Mutational analysis of a minibinder designed against bacterial dephospho-CoA kinase

A surface rich in charged side chains is well solvated, and a binder must make up for the water it displaces. The site considered here, on a bacterial dephospho-CoA kinase, poses this problem with acidic and basic residues interspersed among aromatic and aliphatic ones.

The target sequence, which may represent one domain of the protein, is: MVKWENYREKLEYLKKCFEEKECLSADVEVRLLLPGDEGFQLDRNVPYLLVRYYLDGDNYRERKIELFEYYLDKDIKELMSFLTALVKEFIAEVEQTEYGGG

The starting minibinder, of 85 residues, is: NEYSELRRAVEAKIGRPLTDGITTEEKNQRGDTAVYTIRHLRPRADGRPRVIVGRARFENGRMVDLTASESLVADDAEARRLLLR

This is the structural model for those sequences.
Amino acid sequence: MVKWENYREKLEYLKKCFEEKECLSADVEVRLLLPGDEGFQLDRNVPYLLVRYYLDGDNYRERKIELFEYYLDKDIKELMSFLTALVKEFIAEVEQTEYGGG
Amino acid sequence: NEYSELRRAVEAKIGRPLTDGITTEEKNQRGDTAVYTIRHLRPRADGRPRVIVGRARFENGRMVDLTASESLVADDAEARRLLLR
Repeated sequence: MVKWENYREKLEYLKKCFEEKECLSADVEVRLLLPGDEGFQLDRNVPYLLVRYYLDGDNYRERKIELFEYYLDKDIKELMSFLTALVKEFIAEVEQTEYGGG
Repeated sequence: NEYSELRRAVEAKIGRPLTDGITTEEKNQRGDTAVYTIRHLRPRADGRPRVIVGRARFENGRMVDLTASESLVADDAEARRLLLR
């Protein structure tokens, strides 16, 4: 069984990419969290991408995308494109929900 | 915490742990109420991938309105759509 530590270099690269603004909007926070990082919230040792869309007041939507070896084995460019698509689709869903009154 | 409670409840209802593959967890916080959704894509080993969707509302820390279902998916594009819904 392959452990997440075998993908550390790839994961650290992805983390830096998401820390940059290239895939973010002003209302969206994206963070890649590794087991052991400050703020890691899962009860198992699985890296995840946290996406949070801030609404008004204390309201927000958030999504955690857990990354297992199935996806970590993908080519780095393919994986980044896949994760970016997931982030963009989440953003679109939130915006549709907030503007689609009925 | 609420994600862990939802995960355990979904695992009990489906009869399997949500390991291997990719899991997405969503929280929609509105005042004192939060709706949590968990979606899990089980990787294809010798069969078709499966998507599990679990959802519950939490009111004052109590889980209500739990649902969980499992379905087969045809390809990665369908899996992506289900993980995002």

All structures and effects described here are computational predictions that have not been verified by experiment. Each step applies script-chosen mutations to the baseline, meaning the best design so far, and is judged against it.

(1) D20E lengthens an acidic side chain in a binder loop. The starting design cannot be placed reliably on the target, so no contacts can be assigned to D20. For D20E, predicted binding to the target is higher. E20 has no persistent partner on the target, and the contacts do not explain the gain. D20E enters the baseline.

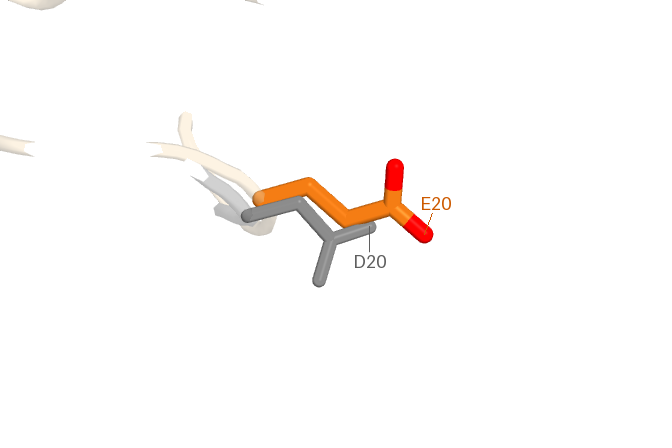
D20E, with the old binder superposed on the new pose, the old side chain gray and the new one orange; target residues, blue in other close-ups, are too distant to be drawn. Here and below, any dashes link polar atoms that lie close in one sampled model; the text follows the consensus of the predictions, so the two can differ.

(2) E25Y alters the binder's first strand, where E25 forms a main-chain hydrogen bond with target K64 and lies near the like-charged target E66. The E25Y variant shows improved binding in the model. Y25 keeps the hydrogen bond and rests against target L42, K64 and E66, while binder S4 and R7 gain contacts with target D43. The ring probably helps by removing a repulsion and covering the leucine and the aliphatic stems of the charged residues. E25Y is carried forward.

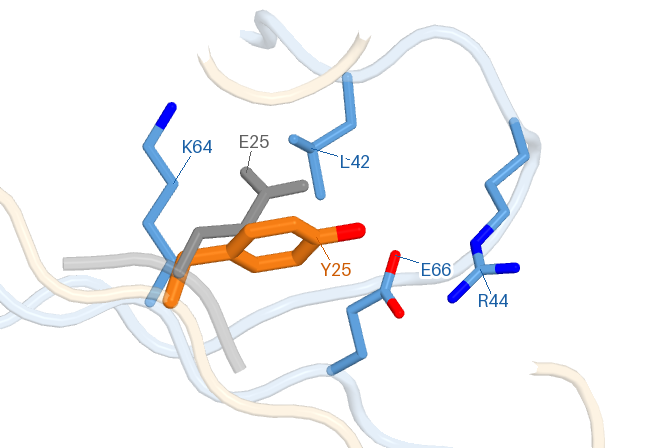
E25Y, with target L42, R44, K64 and E66.

(3) T23A/Y25L shrinks two side chains of that strand. Binder T23 meets target E66 through both main-chain pairing and packing, and Y25 covers target L42, K64 and E66. Grafting T23A/Y25L onto the baseline loosens its predicted grip on the target. The main-chain bonds survive, but A23 no longer packs against E66, and L25 reaches only K64. Binder Y3 also exchanges its contacts with target E62 and K64 for a hydrogen bond to E66. Reduced packing is a plausible cause, although the mutations cannot be assessed separately. Neither is kept.

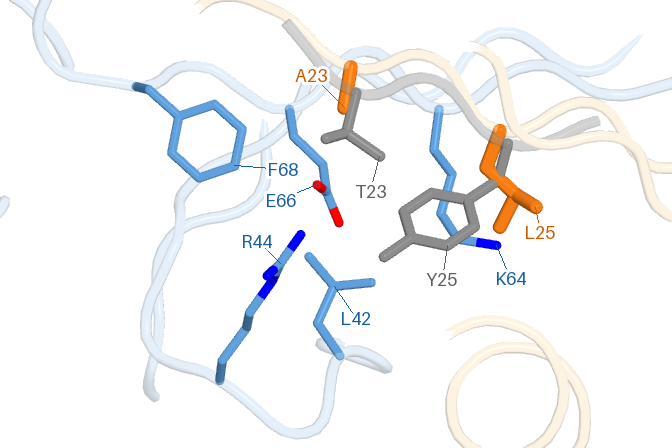
T23A/Y25L, with target L42, R44, K64, E66 and F68.

(4) R80K exchanges basic residues in the binder's second helix, where R80 lies against target F82 and forms a salt bridge with target E89. For R80K, computed binding is about steady. K80 gives up both interactions and only grazes target Y70, which suggests that they contribute little overall. The baseline retains R80.

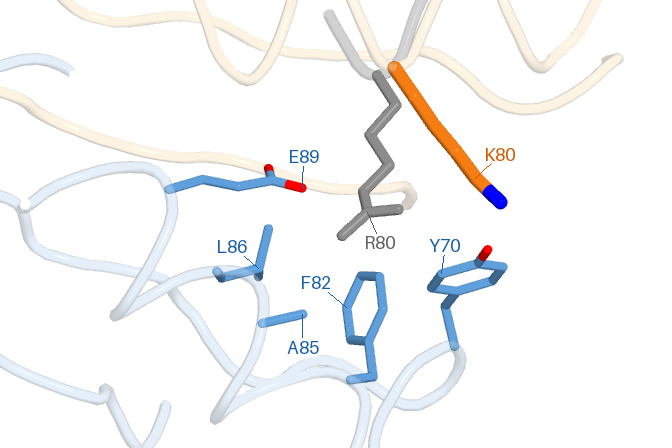
R80K, with target Y70, F82, A85, L86 and E89.

(5) R30S shortens a residue at the end of the binder's first strand, where R30 contacts target N59 and pairs with the carboxylate of target E98. The R30S variant shows essentially unchanged predicted binding. S30 makes no lasting contact, and binder Q29 releases target Y60, while binder T19, I22 and N28 pick up target F68, I65 and R61, respectively. These gains may offset the losses. The mutation is not adopted.

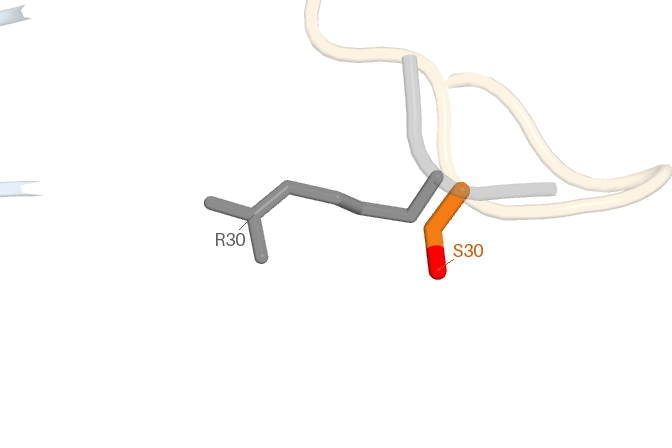
R30S, with the old binder superposed on the new pose and no target residue near enough to be drawn.

(6) R7M removes a charge from the binder's first helix. R7 forms a salt bridge with target D43, but also presses against the positively charged target R44. Adding R7M to the baseline improves its modelled grip. M7 has no stable target contact, and binder S4 and R8 lose theirs with D43. However, the binder's main chain gains hydrogen bonds from T19 to target R44 and from T23 to target E66. Removing the neighboring cation may allow R44 to settle against the binder's loop. R7M is retained.

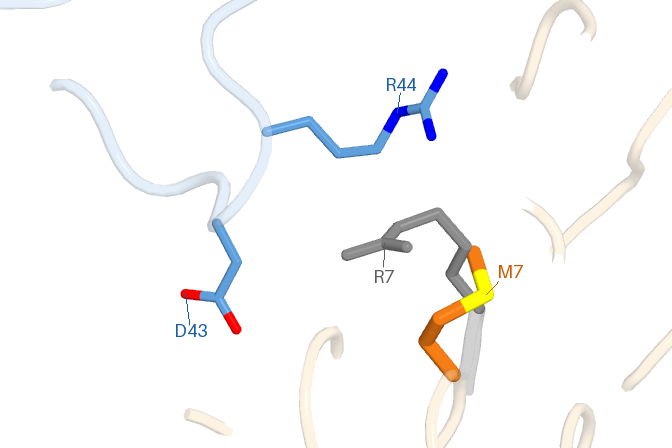
R7M, with target D43 and R44.

(7) S4D places a carboxylate in the same helix, where S4 hydrogen-bonds to target D43 in the current baseline. For S4D, predicted binding is higher. D4 fits against target L42 and D43 and accepts a hydrogen bond from the D43 main chain. Binder Y3 also reaches L42, and binder R8 recovers its salt bridge with D43. Together these interactions appear to outweigh the cost of bringing two acids close. S4D joins the baseline.

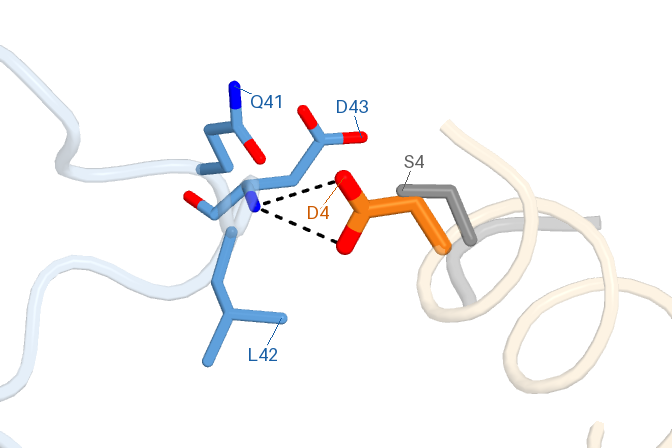
S4D, with target Q41, L42 and D43.

(8) D4R reverses the charge at this position, replacing the aspartate that touches target L42 and bonds to the main chain of target D43. The D4R variant shows reduced binding in the prediction. R4 forms a salt bridge with D43 but loses both the main-chain bond and the L42 contact. Farther away, binder R80 and L84 lose their packing with target Y70 and I65. A close fit to the target loop thus seems to matter more here than complementary charge. D4 stays.

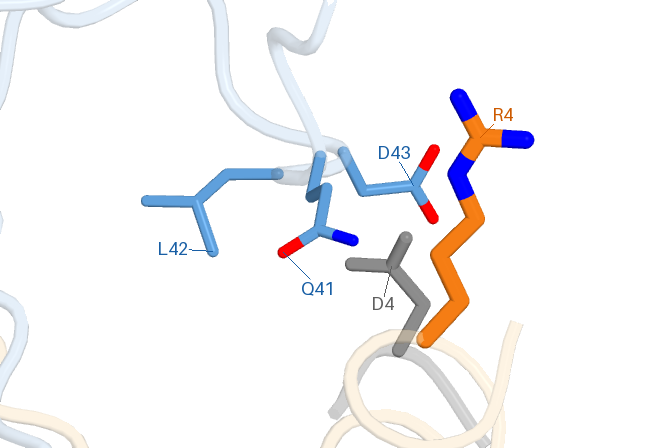
D4R, with target Q41, L42 and D43.

(9) Q29I introduces a β-branched side chain into the binder's first strand, where Q29 lies against target Y60 and pairs with its main chain. Grafting Q29I onto the baseline greatly loosens its predicted grip. I29 holds no consistent contact, and the disturbance extends along the interface. Binder T19 and G21 lose their bonds to target R44, binder I22 moves from target F68 to Y71, and binder R39 approaches the like-charged target R63. Isoleucine generally suits strands, so the likelier difficulty is a poor local fit that shifts the pose. Q29 is kept.

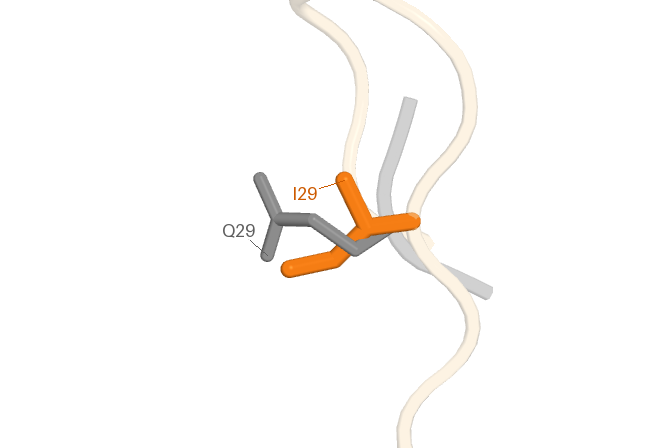
Q29I, with the old binder superposed on the new pose and no target residue within drawing range.

(10) I22E/T24V changes the beginning of the strand, where binder I22 touches target F68 and binder T24 touches target R63. For I22E/T24V, computed binding is higher. E22 still rests on F68, while V24 keeps R63 and also reaches target I65. Replacing the threonine hydroxyl with a methyl group plausibly suits that nonpolar neighbor, but neither mutation is tested alone, so the gain belongs to the pair. Both enter the baseline.

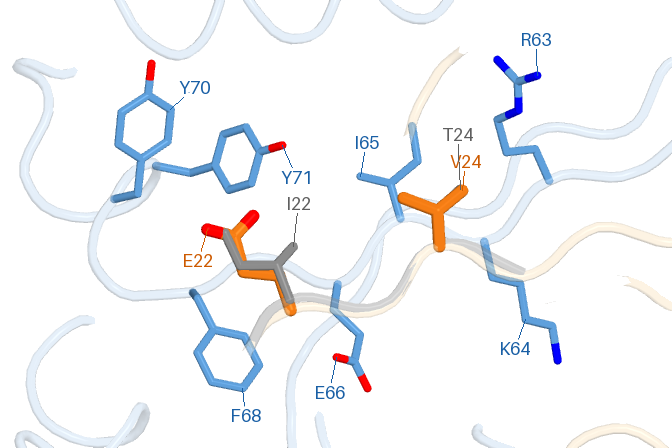
I22E/T24V, with target R63, K64, I65, E66, F68, Y70 and Y71.

(11) R30K substitutes another cation for the binder arginine that contacts target N59 and E98. The R30K variant shows roughly unchanged binding in the model. K30 reproduces both the packing and the salt bridge. Since serine is also tolerated in step 5, these interactions are probably dispensable. The baseline keeps R30.

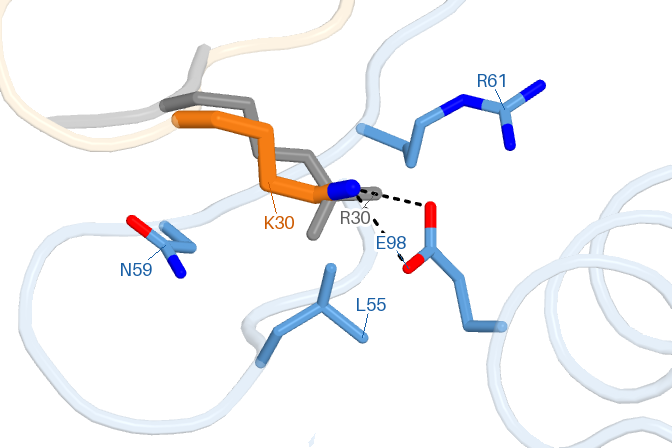
R30K, with target L55, N59, R61 and E98.

(12) Q29H puts an imidazole in place of the binder amide that sits against target Y60. Introducing Q29H leaves the baseline's predicted grip about the same. H29 preserves the packing and main-chain bond with Y60, which may be all that this position requires. Elsewhere, binder R30 approaches target R61 as binder K27 leaves target R52, trading one like-charge encounter for another. Q29H is not carried forward.

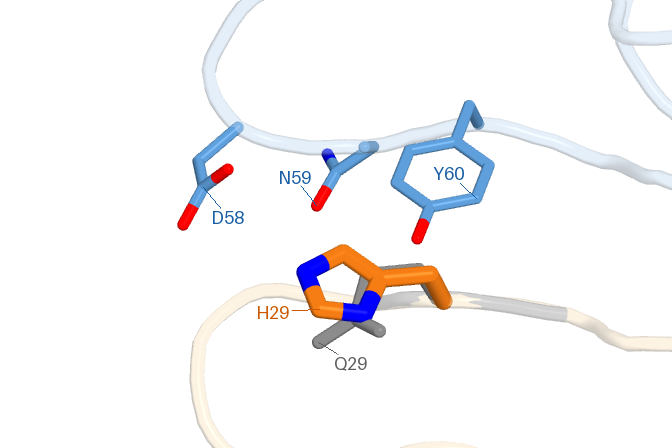
Q29H, with target D58, N59 and Y60.

(13) T23Y/R30H alters both ends of the strand. Binder T23 packs against target E66 and hydrogen-bonds to it through both main chain and hydroxyl, while binder R30 contacts target N59 and E98. For T23Y/R30H, predicted binding is lower. Y23 keeps the main-chain bonds and adds contact with target R44, but loses the side-chain bond to E66. H30 retains only a hydrogen bond to E98, and binder N1 and Y3 lose contacts with target Q41, L42 and E62. The earlier tolerance at position 30 points tentatively to the bulky Y23, although its effect is not isolated. Both mutations are discarded.

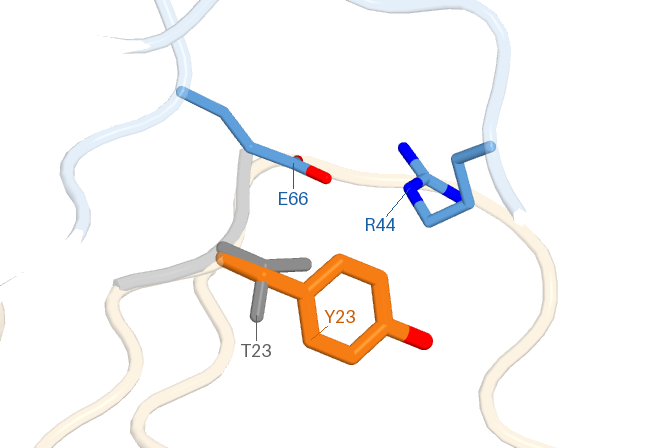
T23Y, with target R44 and E66.

(14) Q29F places a large nonpolar ring at the binder position paired with target Y60. The Q29F variant shows little change in computed binding. F29 maintains the Y60 interactions and extends to target D58, and binder K27 gains a salt bridge with target E62, without evident net benefit. Glutamine, histidine and phenylalanine are all unbranched at the β-carbon, suggesting that isoleucine's shape, more than its hydrophobicity, underlies the result of step 9. The baseline is unchanged.

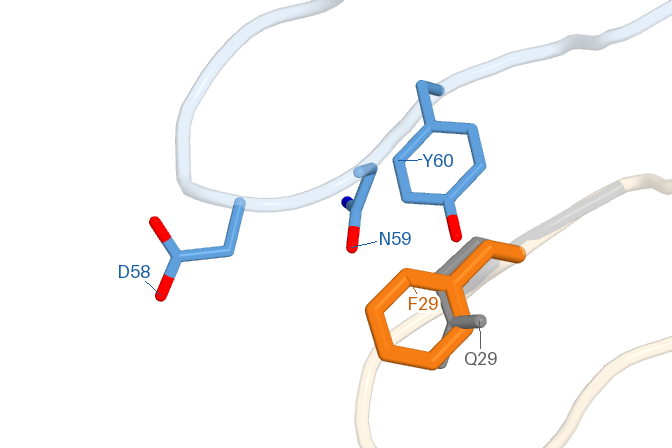
Q29F, with target D58, N59 and Y60.

(15) Y25E restores the original glutamate in place of the binder tyrosine, which now spans target L42, K64 and E66 and hydrogen-bonds to E66. Grafting Y25E onto the baseline sharply loosens its modelled grip. E25 keeps the main-chain bond and forms a salt bridge with K64, but loses L42 and E66 and lies near the acidic target E62. Binder N1 lets go of target Q41, and binder Y3 of target E62 and K64. Consistent with step 2, an ion pair appears a poor substitute for the ring, which may also steady the binder's N-terminus. Y25 is retained.

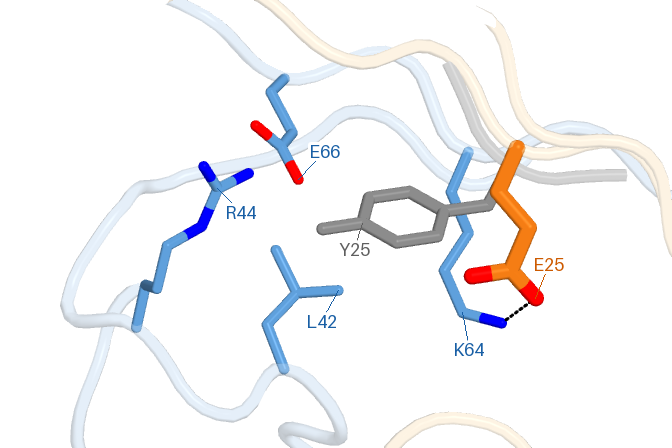
Y25E, with target L42, R44, K64 and E66.

(16) E26M/R85Y removes two binder charges. E26, in the first strand, lies along target R63 and forms a salt bridge with it, whereas the C-terminal R85 only brushes target R63 and E93. For E26M/R85Y, predicted binding is far lower. The variant cannot be positioned reliably, so its contacts are unknown. Loss of the E26 salt bridge is the more plausible cause, but a contribution from R85Y cannot be excluded. Neither mutation is kept.

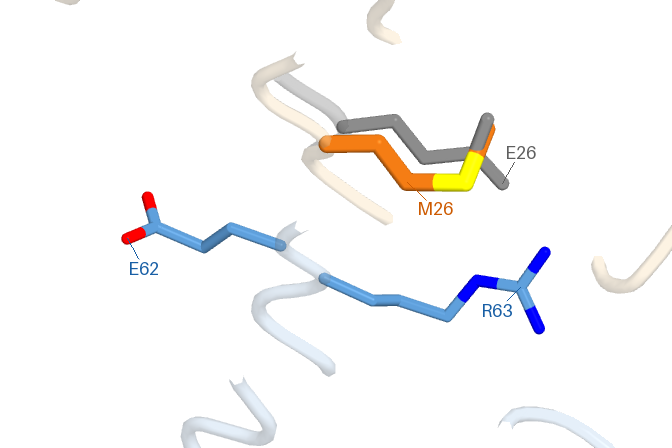
E26M, with the variant superposed on the earlier design's pose, alongside target E62 and R63.

The best design overall is the baseline established in step 10. It carries S4D/R7M/D20E/I22E/T24V/E25Y, has a confidently modelled interface, and is predicted to bind far better than the starting design.

Its sequence is: NEYDELMRAVEAKIGRPLTEGETVYEKNQRGDTAVYTIRHLRPRADGRPRVIVGRARFENGRMVDLTASESLVADDAEARRLLLR

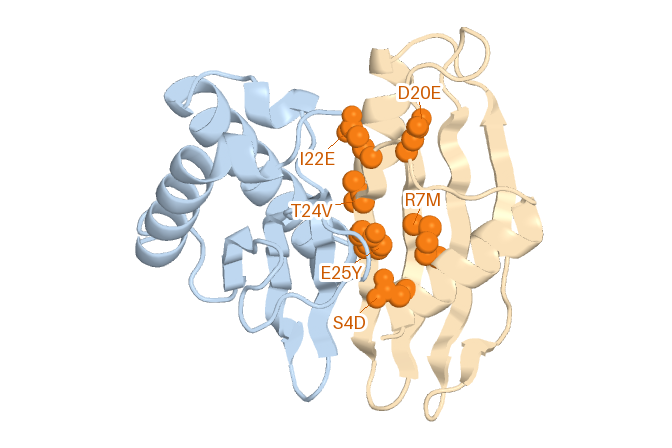
The final complex, with the target pale blue, the binder pale orange and side chains that differ from the start shown as orange spheres.

The predictions favor a binder that pairs a strand with the target's own, through main-chain bonds from binder positions 23, 25, 27 and 29 to target E66, K64, E62 and Y60. Along this strand, the clearest preference is for tyrosine at 25, covering target L42, K64 and E66. Support for the other side chains comes only from paired mutations: threonine at 23 for target E66, glutamate at 26 for target R63, and glutamate at 22 with valine at 24 for target F68 and I65. Binder position 29 accepts glutamine, histidine or phenylalanine, all of which preserve pairing with target Y60, and positions 30 and 80 tolerate the single substitutions tried.

Beside the strand, the predictions favor close engagement of the target loop from Q41 to R44. This involves binder N1 and Y3, an aspartate at 4 that bonds to the main chain of target D43, and an uncharged methionine at 7, with target R44 meeting the binder's main chain at 18, 19 and 21. They disfavor arginine at binder position 4 or 7, glutamate at 25 and isoleucine at 29. The first three each form a salt bridge yet fare worse than an alternative, so in these models an added ion pair is not worth the loss of packing or main-chain hydrogen bonds.